Q: What is the target?

A: A phosphohydrolase from Alphaproteobacteria, possibly just one domain of it.

Q: Here is its sequence: MDETQHKRPVPAAGVICFRGDDVLLIRRGAPPREGEWSLPGGRIEWGERAADAALRELREETGCEGEIVGLVDVVDGLLGERHYLLVDYAVRWTSGVPTAGDDAREARFAAPAELAGLGLWSETLRVIEAARALMR

And the starting binder, a nanobody: EVQLVESGGGLVQAGGSLGLSCSASGLTFSRYNMGWYRQAPGKQREFVARINIDGNTNYADTVKGRFTISRDNAKNTVYLQMNSLKPEDTAVYYCSSYDFDDDAYWGQGTLVTVSS

Predicted starting complex, target first:
Amino acid sequence: MDETQHKRPVPAAGVICFRGDDVLLIRRGAPPREGEWSLPGGRIEWGERAADAALRELREETGCEGEIVGLVDVVDGLLGERHYLLVDYAVRWTSGVPTAGDDAREARFAAPAELAGLGLWSETLRVIEAARALMR
Amino acid sequence: EVQLVESGGGLVQAGGSLGLSCSASGLTFSRYNMGWYRQAPGKQREFVARINIDGNTNYADTVKGRFTISRDNAKNTVYLQMNSLKPEDTAVYYCSSYDFDDDAYWGQGTLVTVSS
């Protein structure tokens, strides 16, 4: 029996990184999610603090550095047969030019007016706005 | 066993329209994002359209304004309405379903041929 099918939620960290009013997004480069926009983020590794995972994923996926402003929310990502606990942090951009990591086609800051047209998950849109409120 | 079965492909003249459908079984359909990809002879498979679980859509630039993706969760079916077809749209069209881990199910494809 393959133990990778264990029924426990997977902890992951998400990054809502702002430069001014613009939010940092990545675009997937390969099927099945080719062209899909999402927030930077990924699994929290064993022994890793959630905030450290958020900043690590920010660097790995976009080449950007940032400062944690605060915890936005813990979101249940229930997609397909997966259950992710997404620990989302609001982050202020401090340095770096967005450069797509190995798994992404594109990394860039998106203006608020663009967000509705990118096909983002409704929860992603919600947490972006919640994070924006924290940035004051 | 998860199965995705495309239908609706065929021969159509340029400027015409064609509707594709993809029936899904063996999965909880409402929990999956769904997409359409296409592959022309000698080319890489390319993204066409996607619709997520809350109904938001995204399209490749080459099909925006001409193609419409929709889903009917009660029928476990995703659709692709293709209008103003061009010879460049000739390809095998594949339905996909996927989750956060990039695990995907794919259909066998349906051929669309657009004659000039």

Where do they meet?

A: Mainly at target loops around Pro32, Gly80 and Trp121, and on neighbouring strands. Numbering is sequential along each chain, not an antibody scheme. All structures and binding effects here, however plausible, are computed rather than measured.

Q: Each trial edits the best binder so far, the parent. Would Asp99Ala, in CDR3, outcompete the starting design?

A: Plausibly yes, and it becomes the parent. Alanine still rests on target Leu79 but gives up the salt bridge to target Arg82, which binder Asp102 takes up. The acid at 99 was probably dispensable in so acidic a loop.

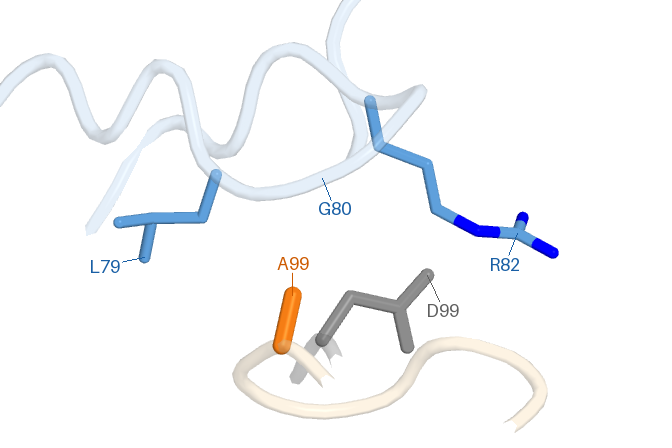
Asp99Ala near target Leu79, Gly80 and Arg82, with the old side chain gray, the new one orange and target residues blue. These views use one predicted model apiece and draw its polar contacts as dashes; a bond that most other predictions lack is treated as absent in the text.

Q: Is the binder worse after Thr28His and Asp102Glu?

A: No, it is predicted to bind better, and both carry forward. In CDR1, threonine had no steady contact, whereas histidine packs and hydrogen-bonds with target Glu81. The longer Glu102 keeps the Arg82 salt bridge and trades a hydrogen bond with target Tyr84 for bonds to the Glu81 and Arg82 backbone. Either edit could be responsible.

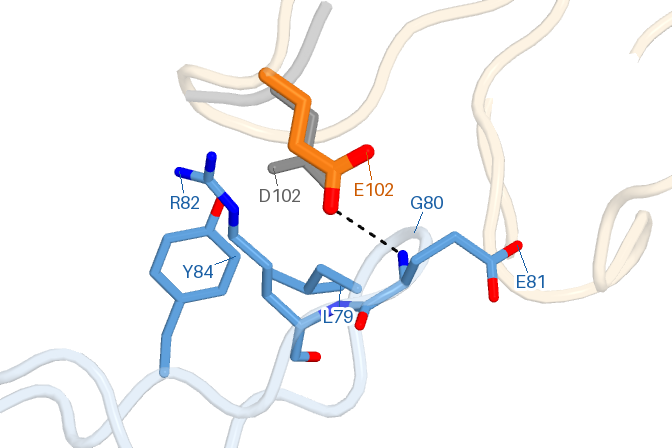
Asp102Glu beside target Glu81, Arg82 and Tyr84.

Q: Could Asp54Glu, in CDR2, give a tighter hold?

A: No, the predicted hold stays similar, so the parent stands. Both acids hydrogen-bond to target Ser122 and its backbone. Glutamate adds packing on target Trp121 while binder Ile53 loses it, perhaps an even trade.

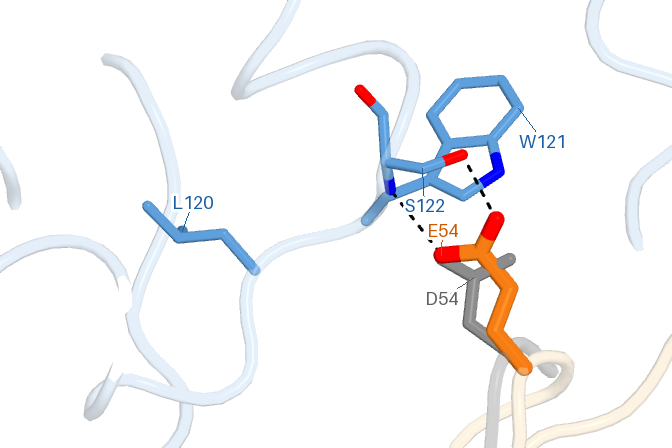
Asp54Glu with target Trp121 and Ser122.

Q: Tell me whether Leu27Glu with Phe100Ile affects binding.

A: It seems to: predicted binding weakens sharply. Leu27 only grazed target Glu81; glutamate makes no steady contact, and neighbouring His28 loses its grip there, possibly through repulsion between the acids. In CDR3, Ile100 keeps target Tyr84 and meets Leu79 but leaves Ala12. The edits' effects can't be separated.

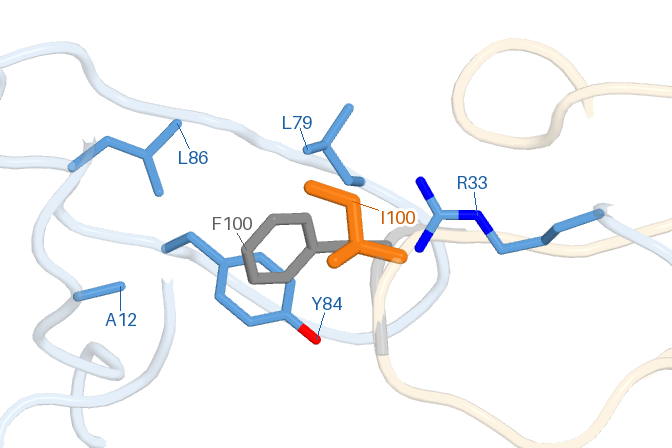
Phe100Ile among target Ala12, Leu79 and Tyr84.

Q: Would Arg31Gly with Phe100Ile outcompete the parent?

A: No, it would plausibly lose badly. No reliable bound arrangement emerges, so new contacts are unknown. In the parent, CDR1's Arg31 lies along target Leu78, Leu79 and Gly80, packing that glycine has no side chain to supply.

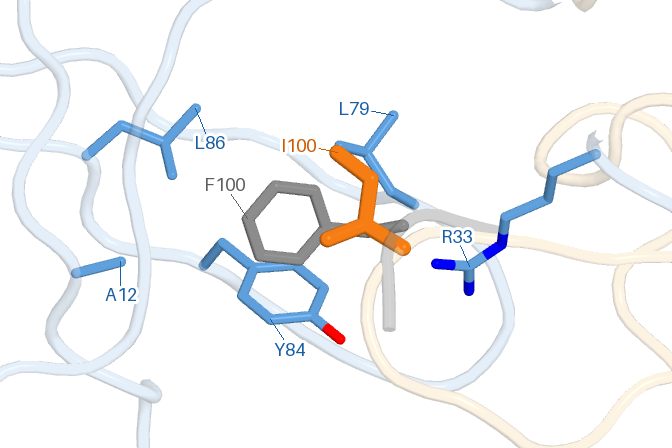
Phe100Ile with target Ala12, Tyr84 and Leu86.

Q: Is the binder worse after Tyr98Ile and Phe100Tyr?

A: Yes, far worse in the prediction, with no trustworthy placement. CDR3's Tyr98 lay against target Pro32, Arg33 and Glu36. Losing that flat ring could hurt, as could pushing a hydroxyl into Phe100's largely nonpolar surroundings.

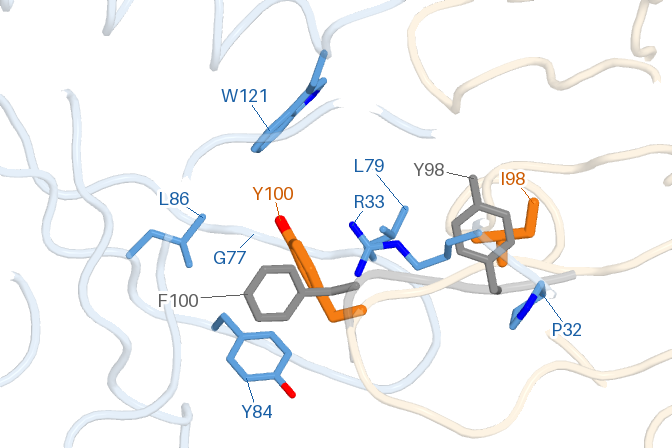
Tyr98Ile and Phe100Tyr near target Pro32, Arg33, Leu79 and Tyr84.

Q: Could Arg31Lys with Tyr32Asp tighten the hold?

A: No, a much looser hold is expected, and the binder's position is uncertain. Lysine preserves the charge at 31, but aspartate replaces a CDR1 ring that packed on target Gly80 and hydrogen-bonded to Glu81, an acid that may repel it.

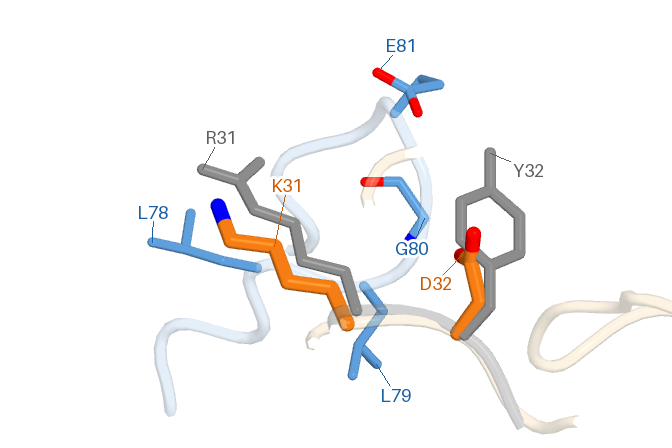
Arg31Lys and Tyr32Asp, laid onto the parent's pose, beside target Leu79, Gly80 and Glu81.

Q: Do Asn52Thr and Tyr98Trp affect binding?

A: They seem to: predicted binding improves, making this the parent. In CDR2, Thr52 only brushes target Gly119, whose backbone asparagine had bonded. Trp98 still covers target Pro32 and Arg33 and hydrogen-bonds to Glu36. Its broader ring may suit that loop, though neither edit is tested alone.

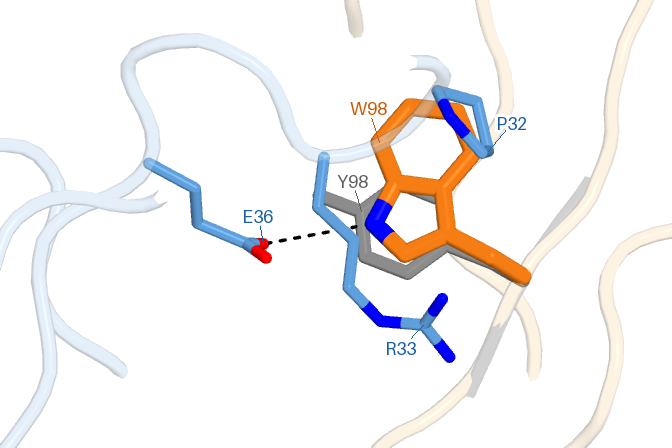
Tyr98Trp against target Pro32, Arg33 and Glu36.

Q: Would Ile53Leu with Asp54Pro outcompete this parent?

A: No, plausibly it would lose. Position 53 leaves target Trp121 and just grazes Leu79. Proline, with neither an acid group nor a backbone NH, drops the hydrogen bonds to target Ser122. CDR2 apparently loses its footing.

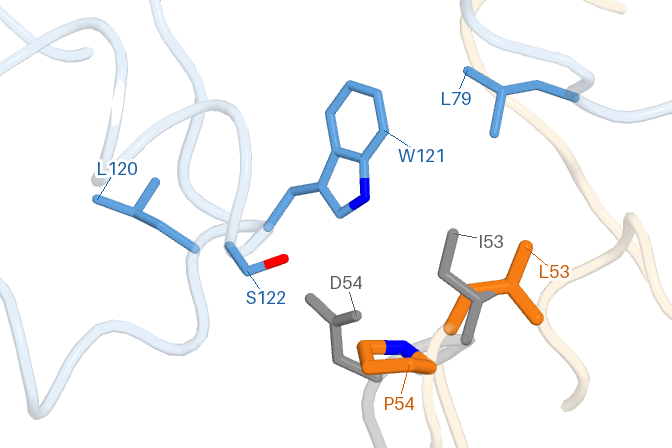
Ile53Leu and Asp54Pro near target Leu79, Trp121 and Ser122.

Q: Is the binder worse after Asp101Trp, in CDR3?

A: Yes, it is predicted to bind worse. Aspartate made a salt bridge with target Arg43 and a hydrogen bond with Tyr84. Tryptophan packs broadly, from target Ala12 to Arg43 and Tyr84, but forms neither, and binder Glu102 loses its salt bridge too. Charge pairing seems worth more here than bulk.

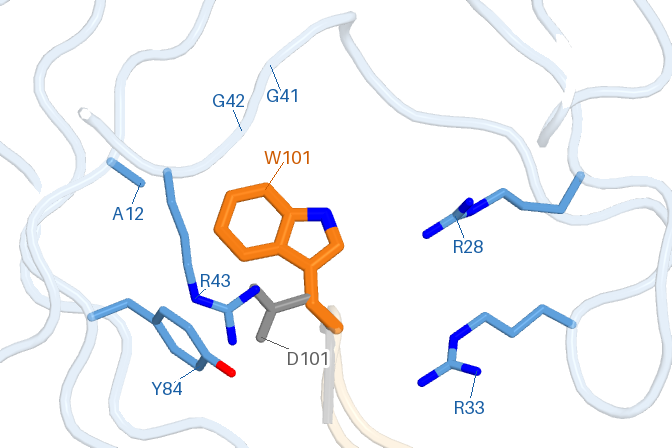
Asp101Trp among target Ala12, Arg43 and Tyr84.

Q: Could Arg31Gly with Arg50Lys give a tighter hold?

A: No, a far looser one is predicted. Gly31 keeps the backbone hydrogen bond to target Gly80 but sheds the packing. In CDR2, Arg50 bonded to the backbone of target Glu34 and Gly35, whereas lysine merely brushes Glu36. Both losses probably contribute.

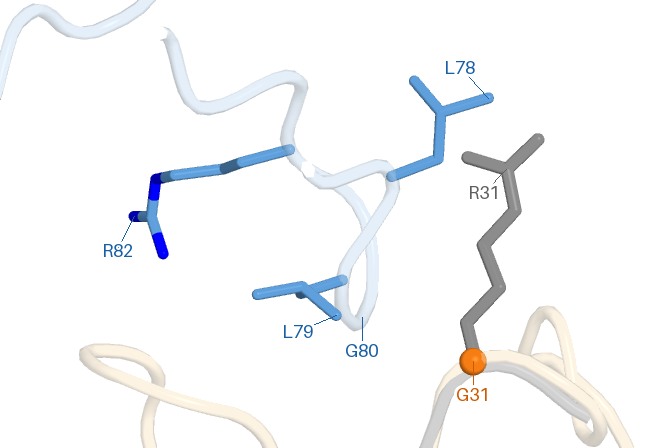
Arg31Gly beside target Leu78, Leu79 and Gly80.

Q: Tell me whether Leu27Lys with Ala99Asn affects binding.

A: It seems to: predicted binding falls steeply, leaving no dependable complex to inspect. Ala99 sat against target Leu79, which may disfavor a larger polar neighbour. Leu27 hardly met the target, but could help shape CDR1.

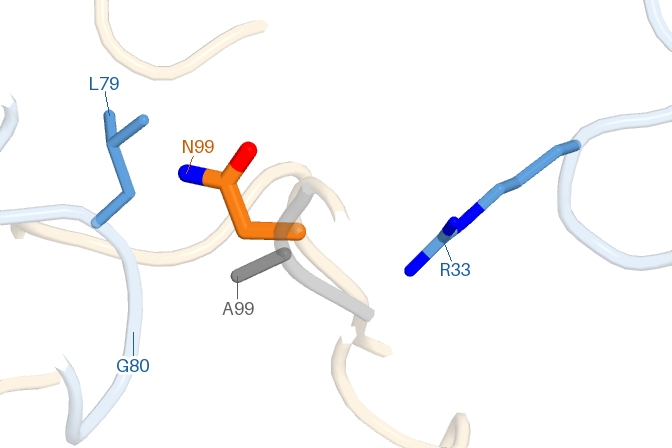
Ala99Asn near target Arg33, Leu79 and Gly80.

Q: Would Phe100Leu with Ala104Pro, both in CDR3, outcompete the parent?

A: Plausibly not; they look evenly matched, and the parent stays. Leucine keeps target Leu79, Tyr84 and the backbone bond to Arg33, while losing Ala12 and Leu86. Proline packs on target Pro32 as alanine did. Unless proline compensates, position 100 needn't be aromatic, and losing Ala12 hardly explains the isoleucine results.

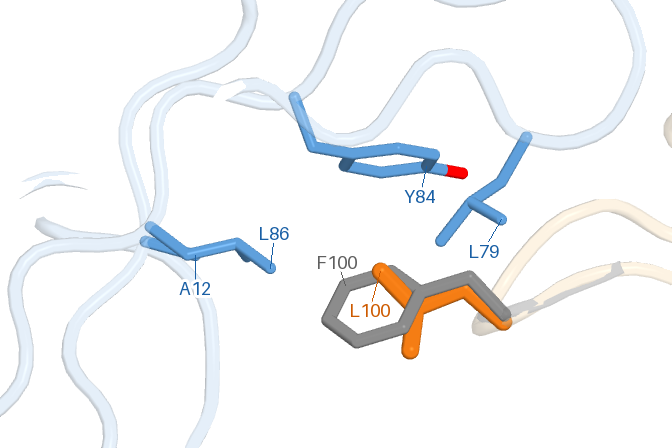
Phe100Leu among target Ala12, Leu79, Tyr84 and Leu86.

Q: Is the binder worse after Ile53Pro?

A: Yes, predicted binding is far worse. Isoleucine packed on target Trp121, and proline has no steady contact. It may also bend CDR2 unfavorably.

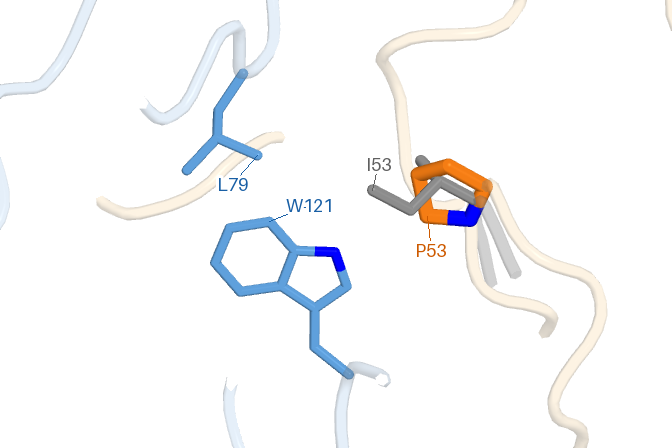
Ile53Pro near target Leu79 and Trp121.

Q: Could Asp54Ser with Trp98Arg tighten the hold?

A: No, the modelled hold is much looser, with no convincing placement. The edits remove the acid that bonded target Ser122 and the ring covering Pro32 and Arg33. A positive charge beside target Arg33 might add to the cost.

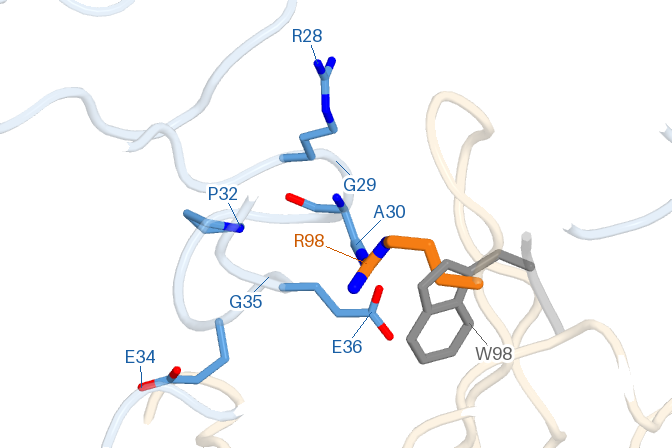
Trp98Arg near target Pro32, Glu34 and Glu36.

Q: Does Asp54Arg affect binding?

A: It seems to: predicted binding weakens greatly. Arginine only grazes target Trp121, the Ser122 hydrogen bonds vanish, and binder Ile53 loses its packing. Since glutamate was tolerated, this spot apparently prefers an acid that accepts hydrogen bonds.

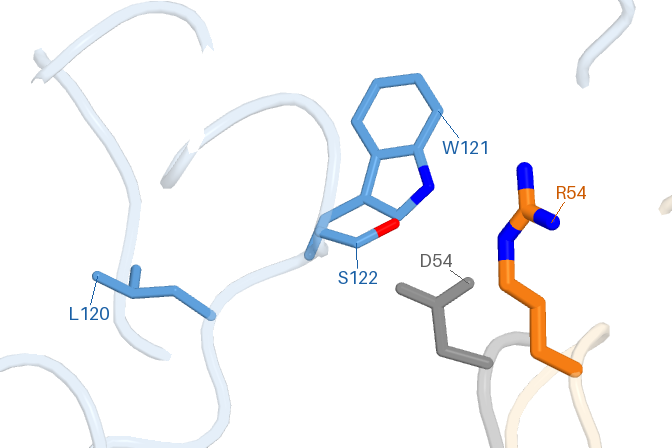
Asp54Arg beside target Trp121 and Ser122.

Q: Would Tyr32Lys with Ser96Ile outcompete the parent?

A: No, plausibly it would lose by a wide margin. Lys32 replaces tyrosine's hydrogen bonds to target Glu81 with a salt bridge, and Ile96, at the base of CDR3, packs on target Pro32, which serine only brushed. Those look reasonable, but binder Tyr37, Ala99 and Phe100 all lose contacts, hinting at a disturbed fit.

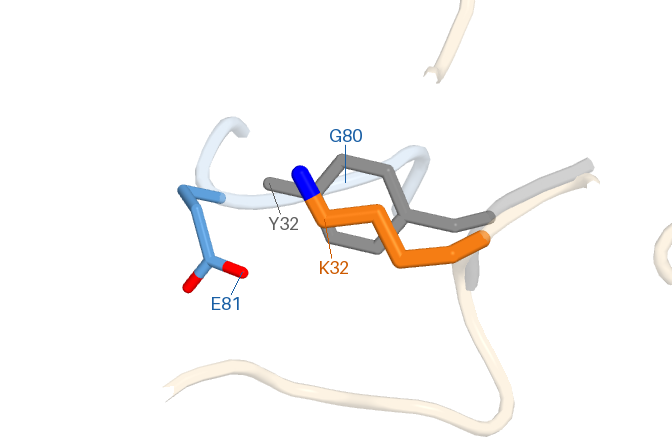
Tyr32Lys with target Gly80 and Glu81.

Q: Is the binder worse after Arg31His?

A: Yes, it is expected to bind worse. Histidine keeps arginine's packing on target Leu78 to Gly80 and adds a hydrogen bond to the Gly80 backbone, while binder Tyr32 loses its bond to the Glu81 backbone. The contacts don't clearly explain the drop.

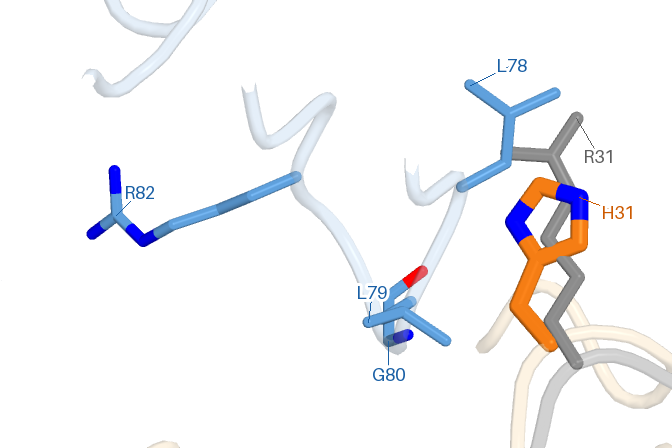
Arg31His beside target Leu78, Leu79 and Gly80.

Q: Which design is best overall?

A: The one carrying Thr28His, Asn52Thr, Tyr98Trp, Asp99Ala and Asp102Glu. It is predicted to bind far better than the start, with moderate confidence in its interface.

Its sequence is: EVQLVESGGGLVQAGGSLGLSCSASGLHFSRYNMGWYRQAPGKQREFVARITIDGNTNYADTVKGRFTISRDNAKNTVYLQMNSLKPEDTAVYYCSSWAFDEDAYWGQGTLVTVSS

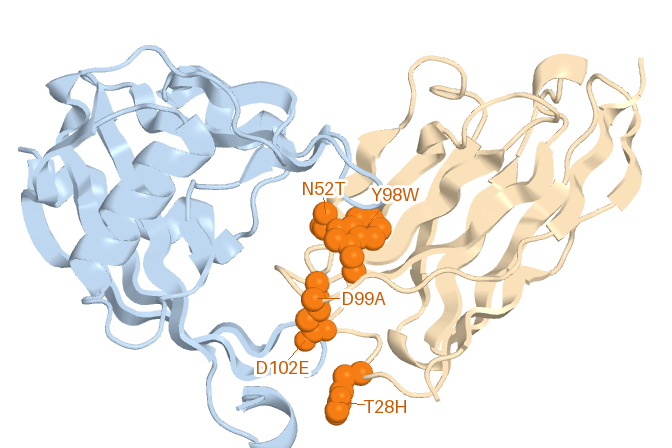
The final complex, with the target pale blue, the binder pale orange and side chains that differ from the start as orange spheres.

Q: What does this target want from a binder?

A: The predictions favor a CDR3 with a broad aromatic at 98 over target Pro32 and Arg33, a small nonpolar residue at 99 against Leu79, and phenylalanine or perhaps leucine at 100. Acids at 101 and 102 pair with target Arg43 and Arg82.

In CDR1, they favor His28, Arg31 and Tyr32 along target Leu78 to Glu81. In CDR2, they favor Arg50 against the target's Glu34 and Gly35 backbone, Ile53 on its Trp121, and either acid at 54 for its Ser122.

They argue against proline at 53, arginine at 54, histidine at 31 and tryptophan in place of the acid at 101. Charges at 27 or 32, isoleucine at 100 and losing the ring at 98 also look risky, though those appear only in paired edits.